Q: The target is a bacterial YCII-related domain-containing protein: MKYMLLMQFPLASWRVGRIETWPQADIARHMDYLARMRADLEQAGELVDTQGLTGPEAALEVQARADGSPAITDGPFAEAKEFMAGYMIVDVENAQRACDIAARWSHGPDPGGTPLNFPVQVRQVMCAFGSEE

The starting nanobody is: QVQLVESGGGLVQPGGSLRLSCAASGFTFSDYQMNWYRQVPGQGLEWVTSIDKDGDTEYADSVKGRFTVSRDNPKSTVSLQMNSLKPEDTGVYYCMALSSNGYFGFHWGQGTQVTVSS

Predicted starting complex, target first:
Amino acid sequence: MKYMLLMQFPLASWRVGRIETWPQADIARHMDYLARMRADLEQAGELVDTQGLTGPEAALEVQARADGSPAITDGPFAEAKEFMAGYMIVDVENAQRACDIAARWSHGPDPGGTPLNFPVQVRQVMCAFGSEE
Amino acid sequence: QVQLVESGGGLVQPGGSLRLSCAASGFTFSDYQMNWYRQVPGQGLEWVTSIDKDGDTEYADSVKGRFTVSRDNPKSTVSLQMNSLKPEDTGVYYCMALSSNGYFGFHWGQGTQVTVSS
């Protein structure tokens, strides 16, 4: 069963700043933690995809006009509006395993090595188009 | 799709030189800080060097004066010239892209092996 894990929260909840501003040793520690998690998930055949995203300052919101052309709004958005900072798609036996992976992802170290414990939404992927075997 | 492909690794004697290259695709290369990290046997990842989108560089103390990072934005490549190599430089070298506007997340490649041995 495939689950999408969403790192999504109000920007004000992200209190450690942009990752590029972290001391390099702290970036390396965080990266090492994720590399170990990724290796374990790949070995178990559980990792489908994972990506980080740019912050809301680079985001665009697009709504089609009546003629189908794009109406585009630049960021930043209201502070209370949630952003998806990244995602992971896992293929696992059950929801409990998806939640366990989400917790491990959430527990990655901040600057100084303290667990971030950021919120992660866990949503089952509906039927995908195309071949998925 | 985002892709980072490292190349130029190999076996070299102490005091030798290697030039690593990283070819990037699937993102706007000029907007990213580019970084080299290495996995040393028996240790975690170690930061080696960074080059920001303005071309400003930083180096870990252990490589300063021996390694030179550069970028070619039109070709979407970052390079690492490694001189005066030591056995301690042995490891898997990863190219990593970090967006200036990212709160969480980065791209990295599969790495290239560098072995410094007699």

A: All structures and binding changes here are computed predictions, not lab measurements.

Q: Numbering each chain sequentially, where does the candidate with binder mutations N35->S and N101->R land relative to the starting baseline?

A: On par in predicted binding, so the baseline stays. In CDR1, N35 only grazes target Q24, and serine makes no steady contact. In CDR3, arginine keeps the backbone hydrogen bond to target G55, which needs no particular side chain. Binder Y37 and Y103 lose hydrogen bonds to target Q24 and E57, at no evident net cost.

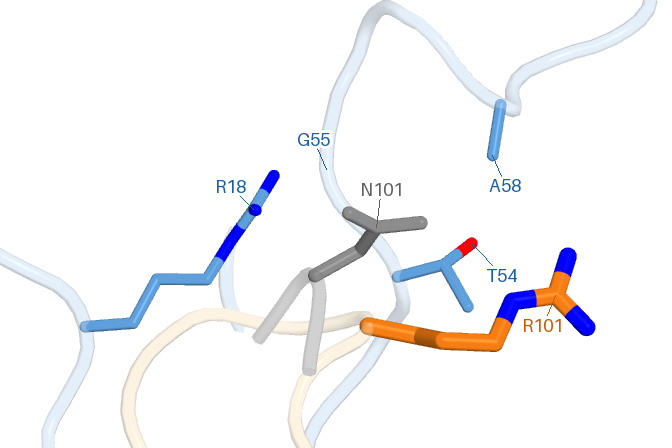
N101->R near target R18, T54 and G55, with the old side chain gray, the new one orange and target residues blue. Each close-up shows one of several predicted models, with close polar atoms joined by dashes; the description keeps to bonds found in a majority of the models.

Q: Compare E58->A plus Y103->L with the baseline: which is predicted to bind more tightly?

A: The baseline. CDR2 position 58 makes no steady contact either way. Y103 lies against target L11, W14, R18, G55 and P56 and hydrogen-bonds to E57. Leucine keeps W14 and R18, adding F83, A85 and a backbone bond to L53, but may be a poor substitute for a broad ring with a polar tip.

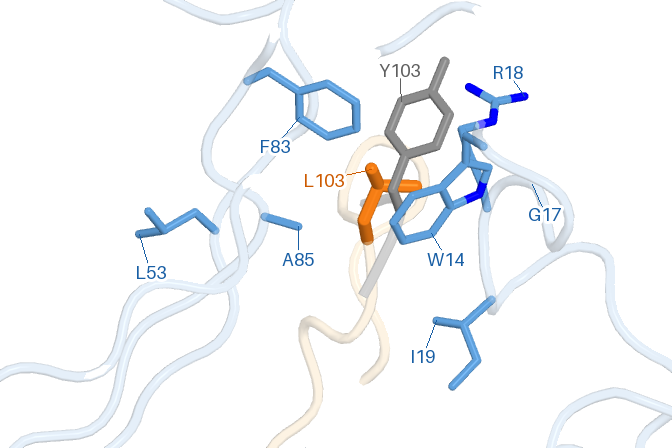
Y103->L among target W14, R18, L53, F83 and A85.

Q: How does predicted binding shift, if at all, with G102->I and G105->Y?

A: It doesn't shift appreciably, and neither is kept. Both CDR3 glycines only brush the target, as does isoleucine. Tyrosine packs on target T50, Q51, G52 and W105, hydrogen-bonding to the first two. Binder Y103 gains target F9 but loses L11 and E57, and binder F104 loses H30, so gains and losses may cancel.

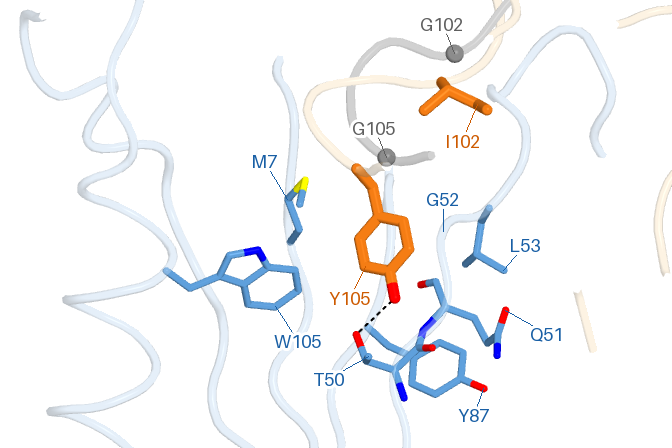
G105->Y and G102->I with target T50, Q51, G52 and W105.

Q: If we swap in S99->D and N101->R, does the modelled binder hold on any differently?

A: Yes, it holds on better, and this becomes the baseline. CDR3 position 99 goes from grazing target E20 and T54 to no steady contact. R101 keeps the backbone bond to target G55 and adds packing on T54, while binder Y103 loses its bond to E57. These contacts hardly explain the gain, and N101->R has already appeared in a neutral pair, so neither mutation gets sole credit.

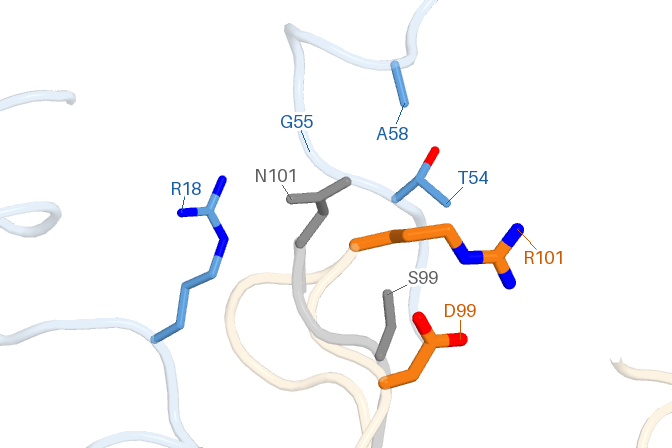
N101->R and S99->D with target R18, T54 and G55.

Q: Do G102->H and Y103->F reduce predicted affinity?

A: Yes, sharply. Histidine packs on target T54, which binder R101 stops packing against. In this baseline, Y103 rests on target W14, R18, G55 and F83, with a backbone bond to I19. Phenylalanine keeps only W14 of these, settling against M7, F9, G17 and A85. Losing the hydroxyl may reseat the ring, though histidine could also be responsible.

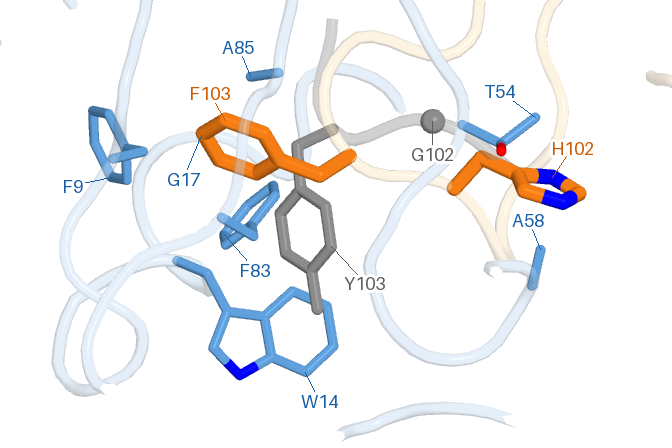
Y103->F and G102->H with target F9, W14, G17, T54 and A85.

Q: Would G102->M with Y103->E be expected to bind less well than the baseline?

A: Yes, less well. Methionine packs on target G52. Glutamate hydrogen-bonds to target W14, touches F83 and forms a salt bridge with R18, but sits near the negative E57. Repulsion and the missing ring plausibly outweigh the salt bridge.

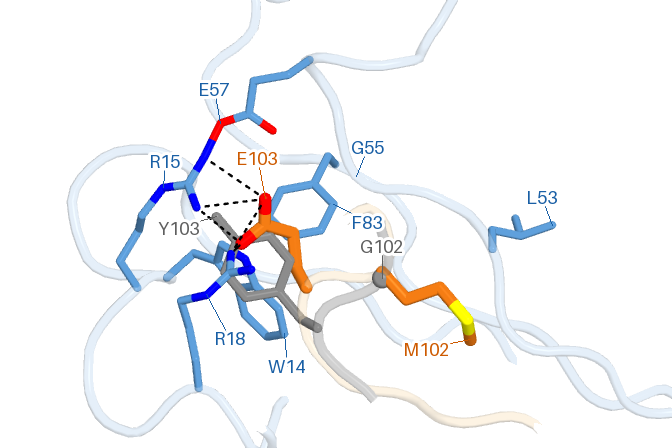
Y103->E and G102->M with target W14, R18, E57 and F83.

Q: Where does G102->M with F106->Y land relative to the baseline?

A: Above it in predicted binding, making it the new baseline. Methionine replaces glycine's glancing contacts with packing on target G52. At CDR3 position 106, the ring keeps target I19 and M31 and trades L34 for H30. Binder Y103 gains target F9, S13 and a hydrogen bond to the G17 backbone, although binder S100 loses its backbone bond to R18 and R101 its packing on T54. The loop may seat better overall, but the mutations' contributions cannot be separated.

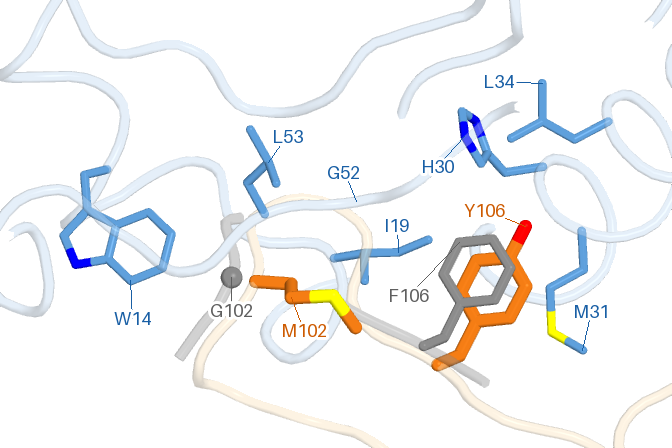
F106->Y and G102->M with target I19, H30, M31, L34 and G52.

Q: Which has the tighter predicted binding, F104->M plus Y106->M or the baseline?

A: The baseline, by far. F104 nestles among target M7, F9, I19, W22, H30, L116 and F118, a largely hydrophobic pocket. M104 makes only a backbone bond to target E20, and M106 retains only I19. The pose shifts, with binder Y37 and L45 leaving target M31 and S50 losing Q24. Flexible chains apparently cannot anchor the loop as the two rings do.

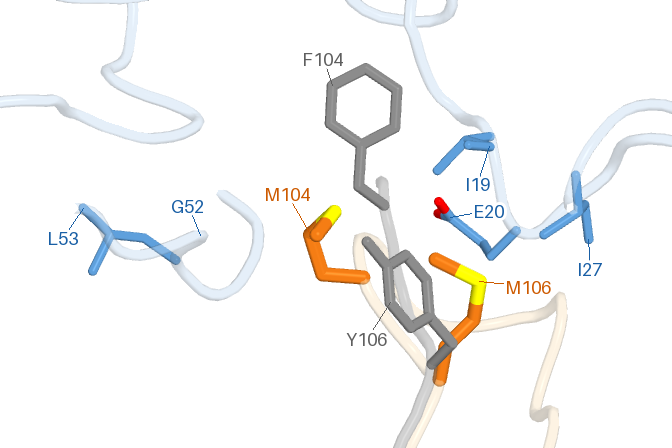
F104->M and Y106->M near target I19, E20 and I27, with the old binder laid onto the new pose.

Q: How does predicted binding shift with L98->I and Y103->H?

A: It shifts downward. In CDR3, isoleucine keeps leucine's contact with target E20 and adds I19. Histidine hydrogen-bonds to target R18 and the W14 and V16 backbones, but gives up tyrosine's packing on F9, S13 and W14 and its bonds to G17 and I19. The smaller, more polar ring probably fills this site less well.

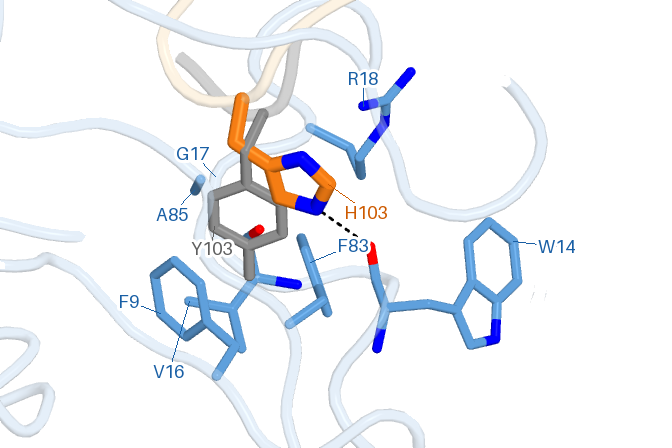
Y103->H among target F9, W14, V16, G17 and R18.

Q: With F104->L and Y106->M swapped in, is the predicted hold any different?

A: Yes, it is much weaker. No reliable pose emerges, so the new contacts are unknown. Leucine and methionine are hydrophobic, which suggests that greasiness alone cannot replace the rings in the pocket and against target H30 and M31.

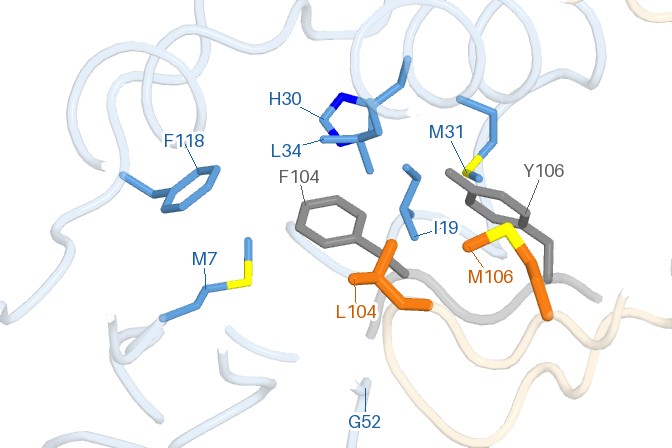
F104->L and Y106->M with target M7, I19, H30, M31 and F118.

Q: Do S100->T and F104->V lower the computed affinity?

A: Yes, greatly. Where serine only skims the target, threonine packs on E20 and makes a backbone bond to R18. Valine touches just target W14 and H30, and binder Y103 loses target A85. Valine is probably too short to fill phenylalanine's pocket.

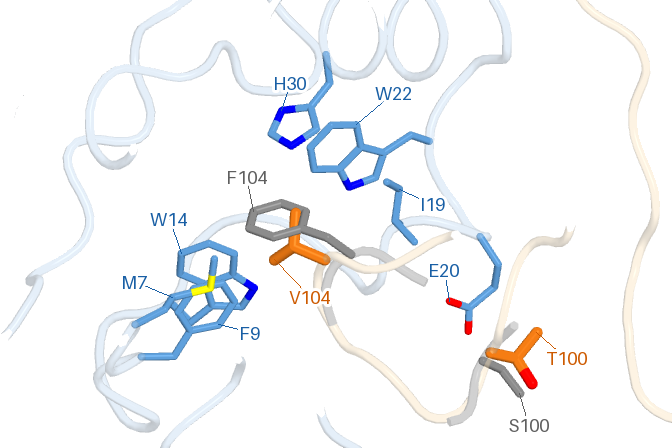
F104->V and S100->T with target M7, F9, W14, E20 and H30.

Q: Would S100->Y with Y103->F bind less well in the predictions?

A: Yes, far less well. Y100 packs on target E20 and bonds to R18 through its backbone, and binder Y106 gains a hydrogen bond to H30. F103 keeps much of tyrosine's packing but loses target S13, R18 and the bonds to G17 and I19. Both candidates with F103 fall steeply, hinting that the hydroxyl matters, though each carries a second mutation.

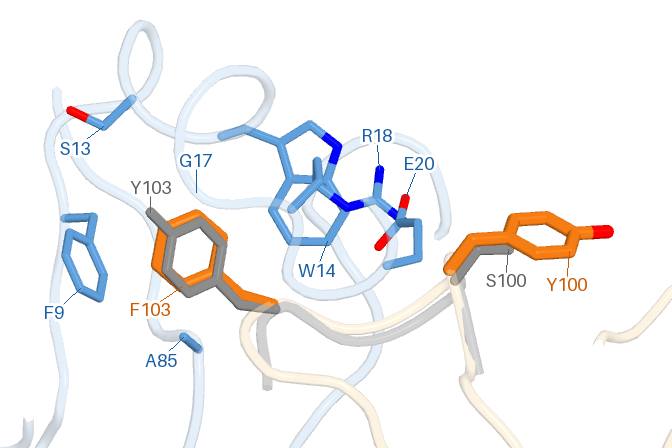
Y103->F and S100->Y with target F9, S13, G17, R18 and E20.

Q: Where does the S50->L and Y103->T candidate land?

A: Below the baseline in predicted binding. In CDR2, leucine turns a hydrogen bond to target Q24 into simple packing. Threonine reaches only target G17 and A85, leaving the aromatic F9, W14 and F83. Either loss could contribute, and new contacts from binder S100 and F104 do not appear to compensate.

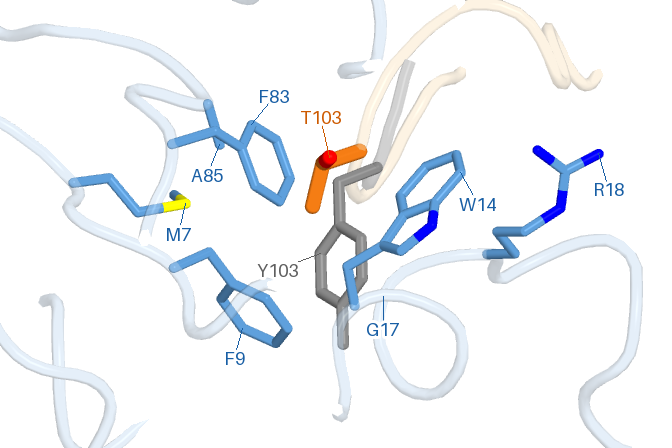
Y103->T among target F9, W14, G17, F83 and A85.

Q: Compare L98->V plus Y103->N with the baseline: which should bind more tightly?

A: The baseline, by a wide predicted margin. The candidate has no trustworthy pose to read contacts from. Valine shortens the side chain that meets target E20, and asparagine removes the ring lying against F9, W14 and F83, so lost packing is a reasonable guess.

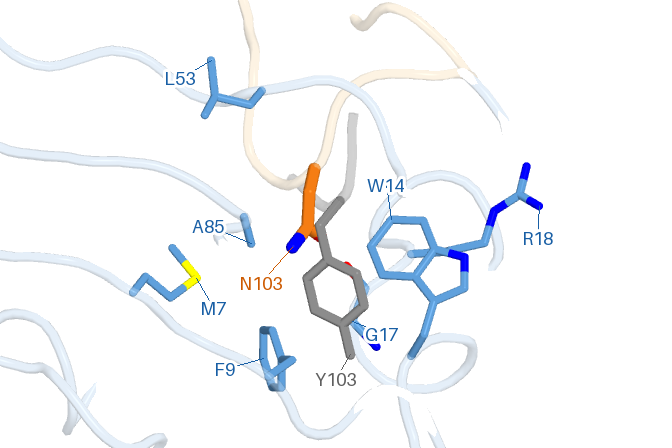
Y103->N with target F9, W14, G17, R18 and A85.

Q: And how does predicted binding shift with Y103->W and G105->W?

A: Downward. Tryptophan at 103 keeps target W14, R18, F83 and the I19 backbone bond, but trades F9, S13, G17 and A85 for G55, P56 and E57. At 105, where glycine grazes target I19, tryptophan packs on target M7, G52, A85, G86 and W105 and hydrogen-bonds to the A85 backbone. Binder F104 loses target I19, so the added bulk may unseat the loop.

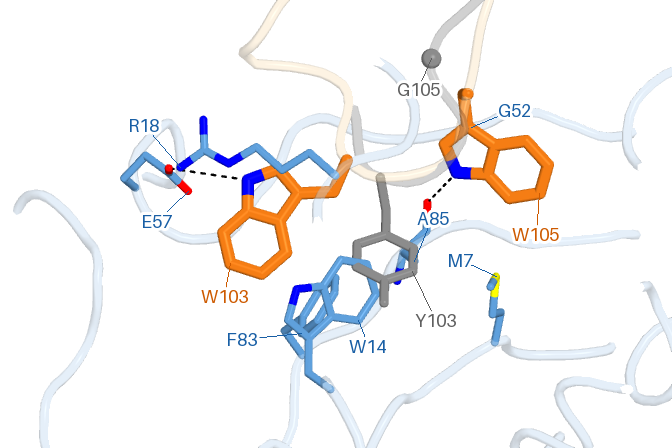
Y103->W and G105->W with target M7, W14, G52, E57 and A85.

Q: Which design is best overall?

A: The one carrying S99->D, N101->R, G102->M and F106->Y. Its predicted binding is far better than the start's, with moderate confidence in the modelled interface.

Its sequence is: QVQLVESGGGLVQPGGSLRLSCAASGFTFSDYQMNWYRQVPGQGLEWVTSIDKDGDTEYADSVKGRFTVSRDNPKSTVSLQMNSLKPEDTGVYYCMALDSRMYFGYHWGQGTQVTVSS

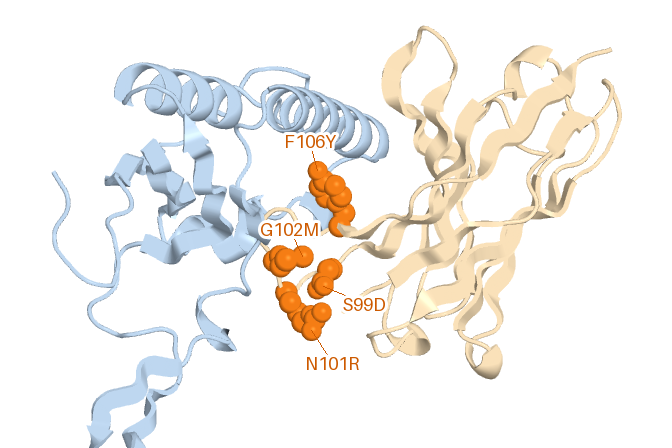
The final complex, target pale blue and binder pale orange, with side chains that differ from the start as orange spheres.

Q: What does this target want from a binder?

A: The predictions favor an aromatic CDR3. They prefer phenylalanine at binder 104, in the pocket around target M7, F9, W22 and F118; tyrosine at 103, against target F9, W14 and F83 and hydrogen-bonded to G17; and a ring at 106, against target I19, H30 and M31. Binder D99, R101 and M102 belong to the favored combination, with R101 bonding through its backbone to target G55 and M102 resting on G52.

Outside that loop, binder Y37, L45 and W108 cover the target helix around M31, while Y37 and S50 supply hydrogen bonds to target Q24.

The predictions argue against replacing Y103, even with another aromatic, or putting non-aromatic side chains at 104 and 106, though all those mutations come in pairs. Bulk at 105 adds contacts without a predicted gain, so extra contacts seem worthwhile only when the anchoring rings stay seated.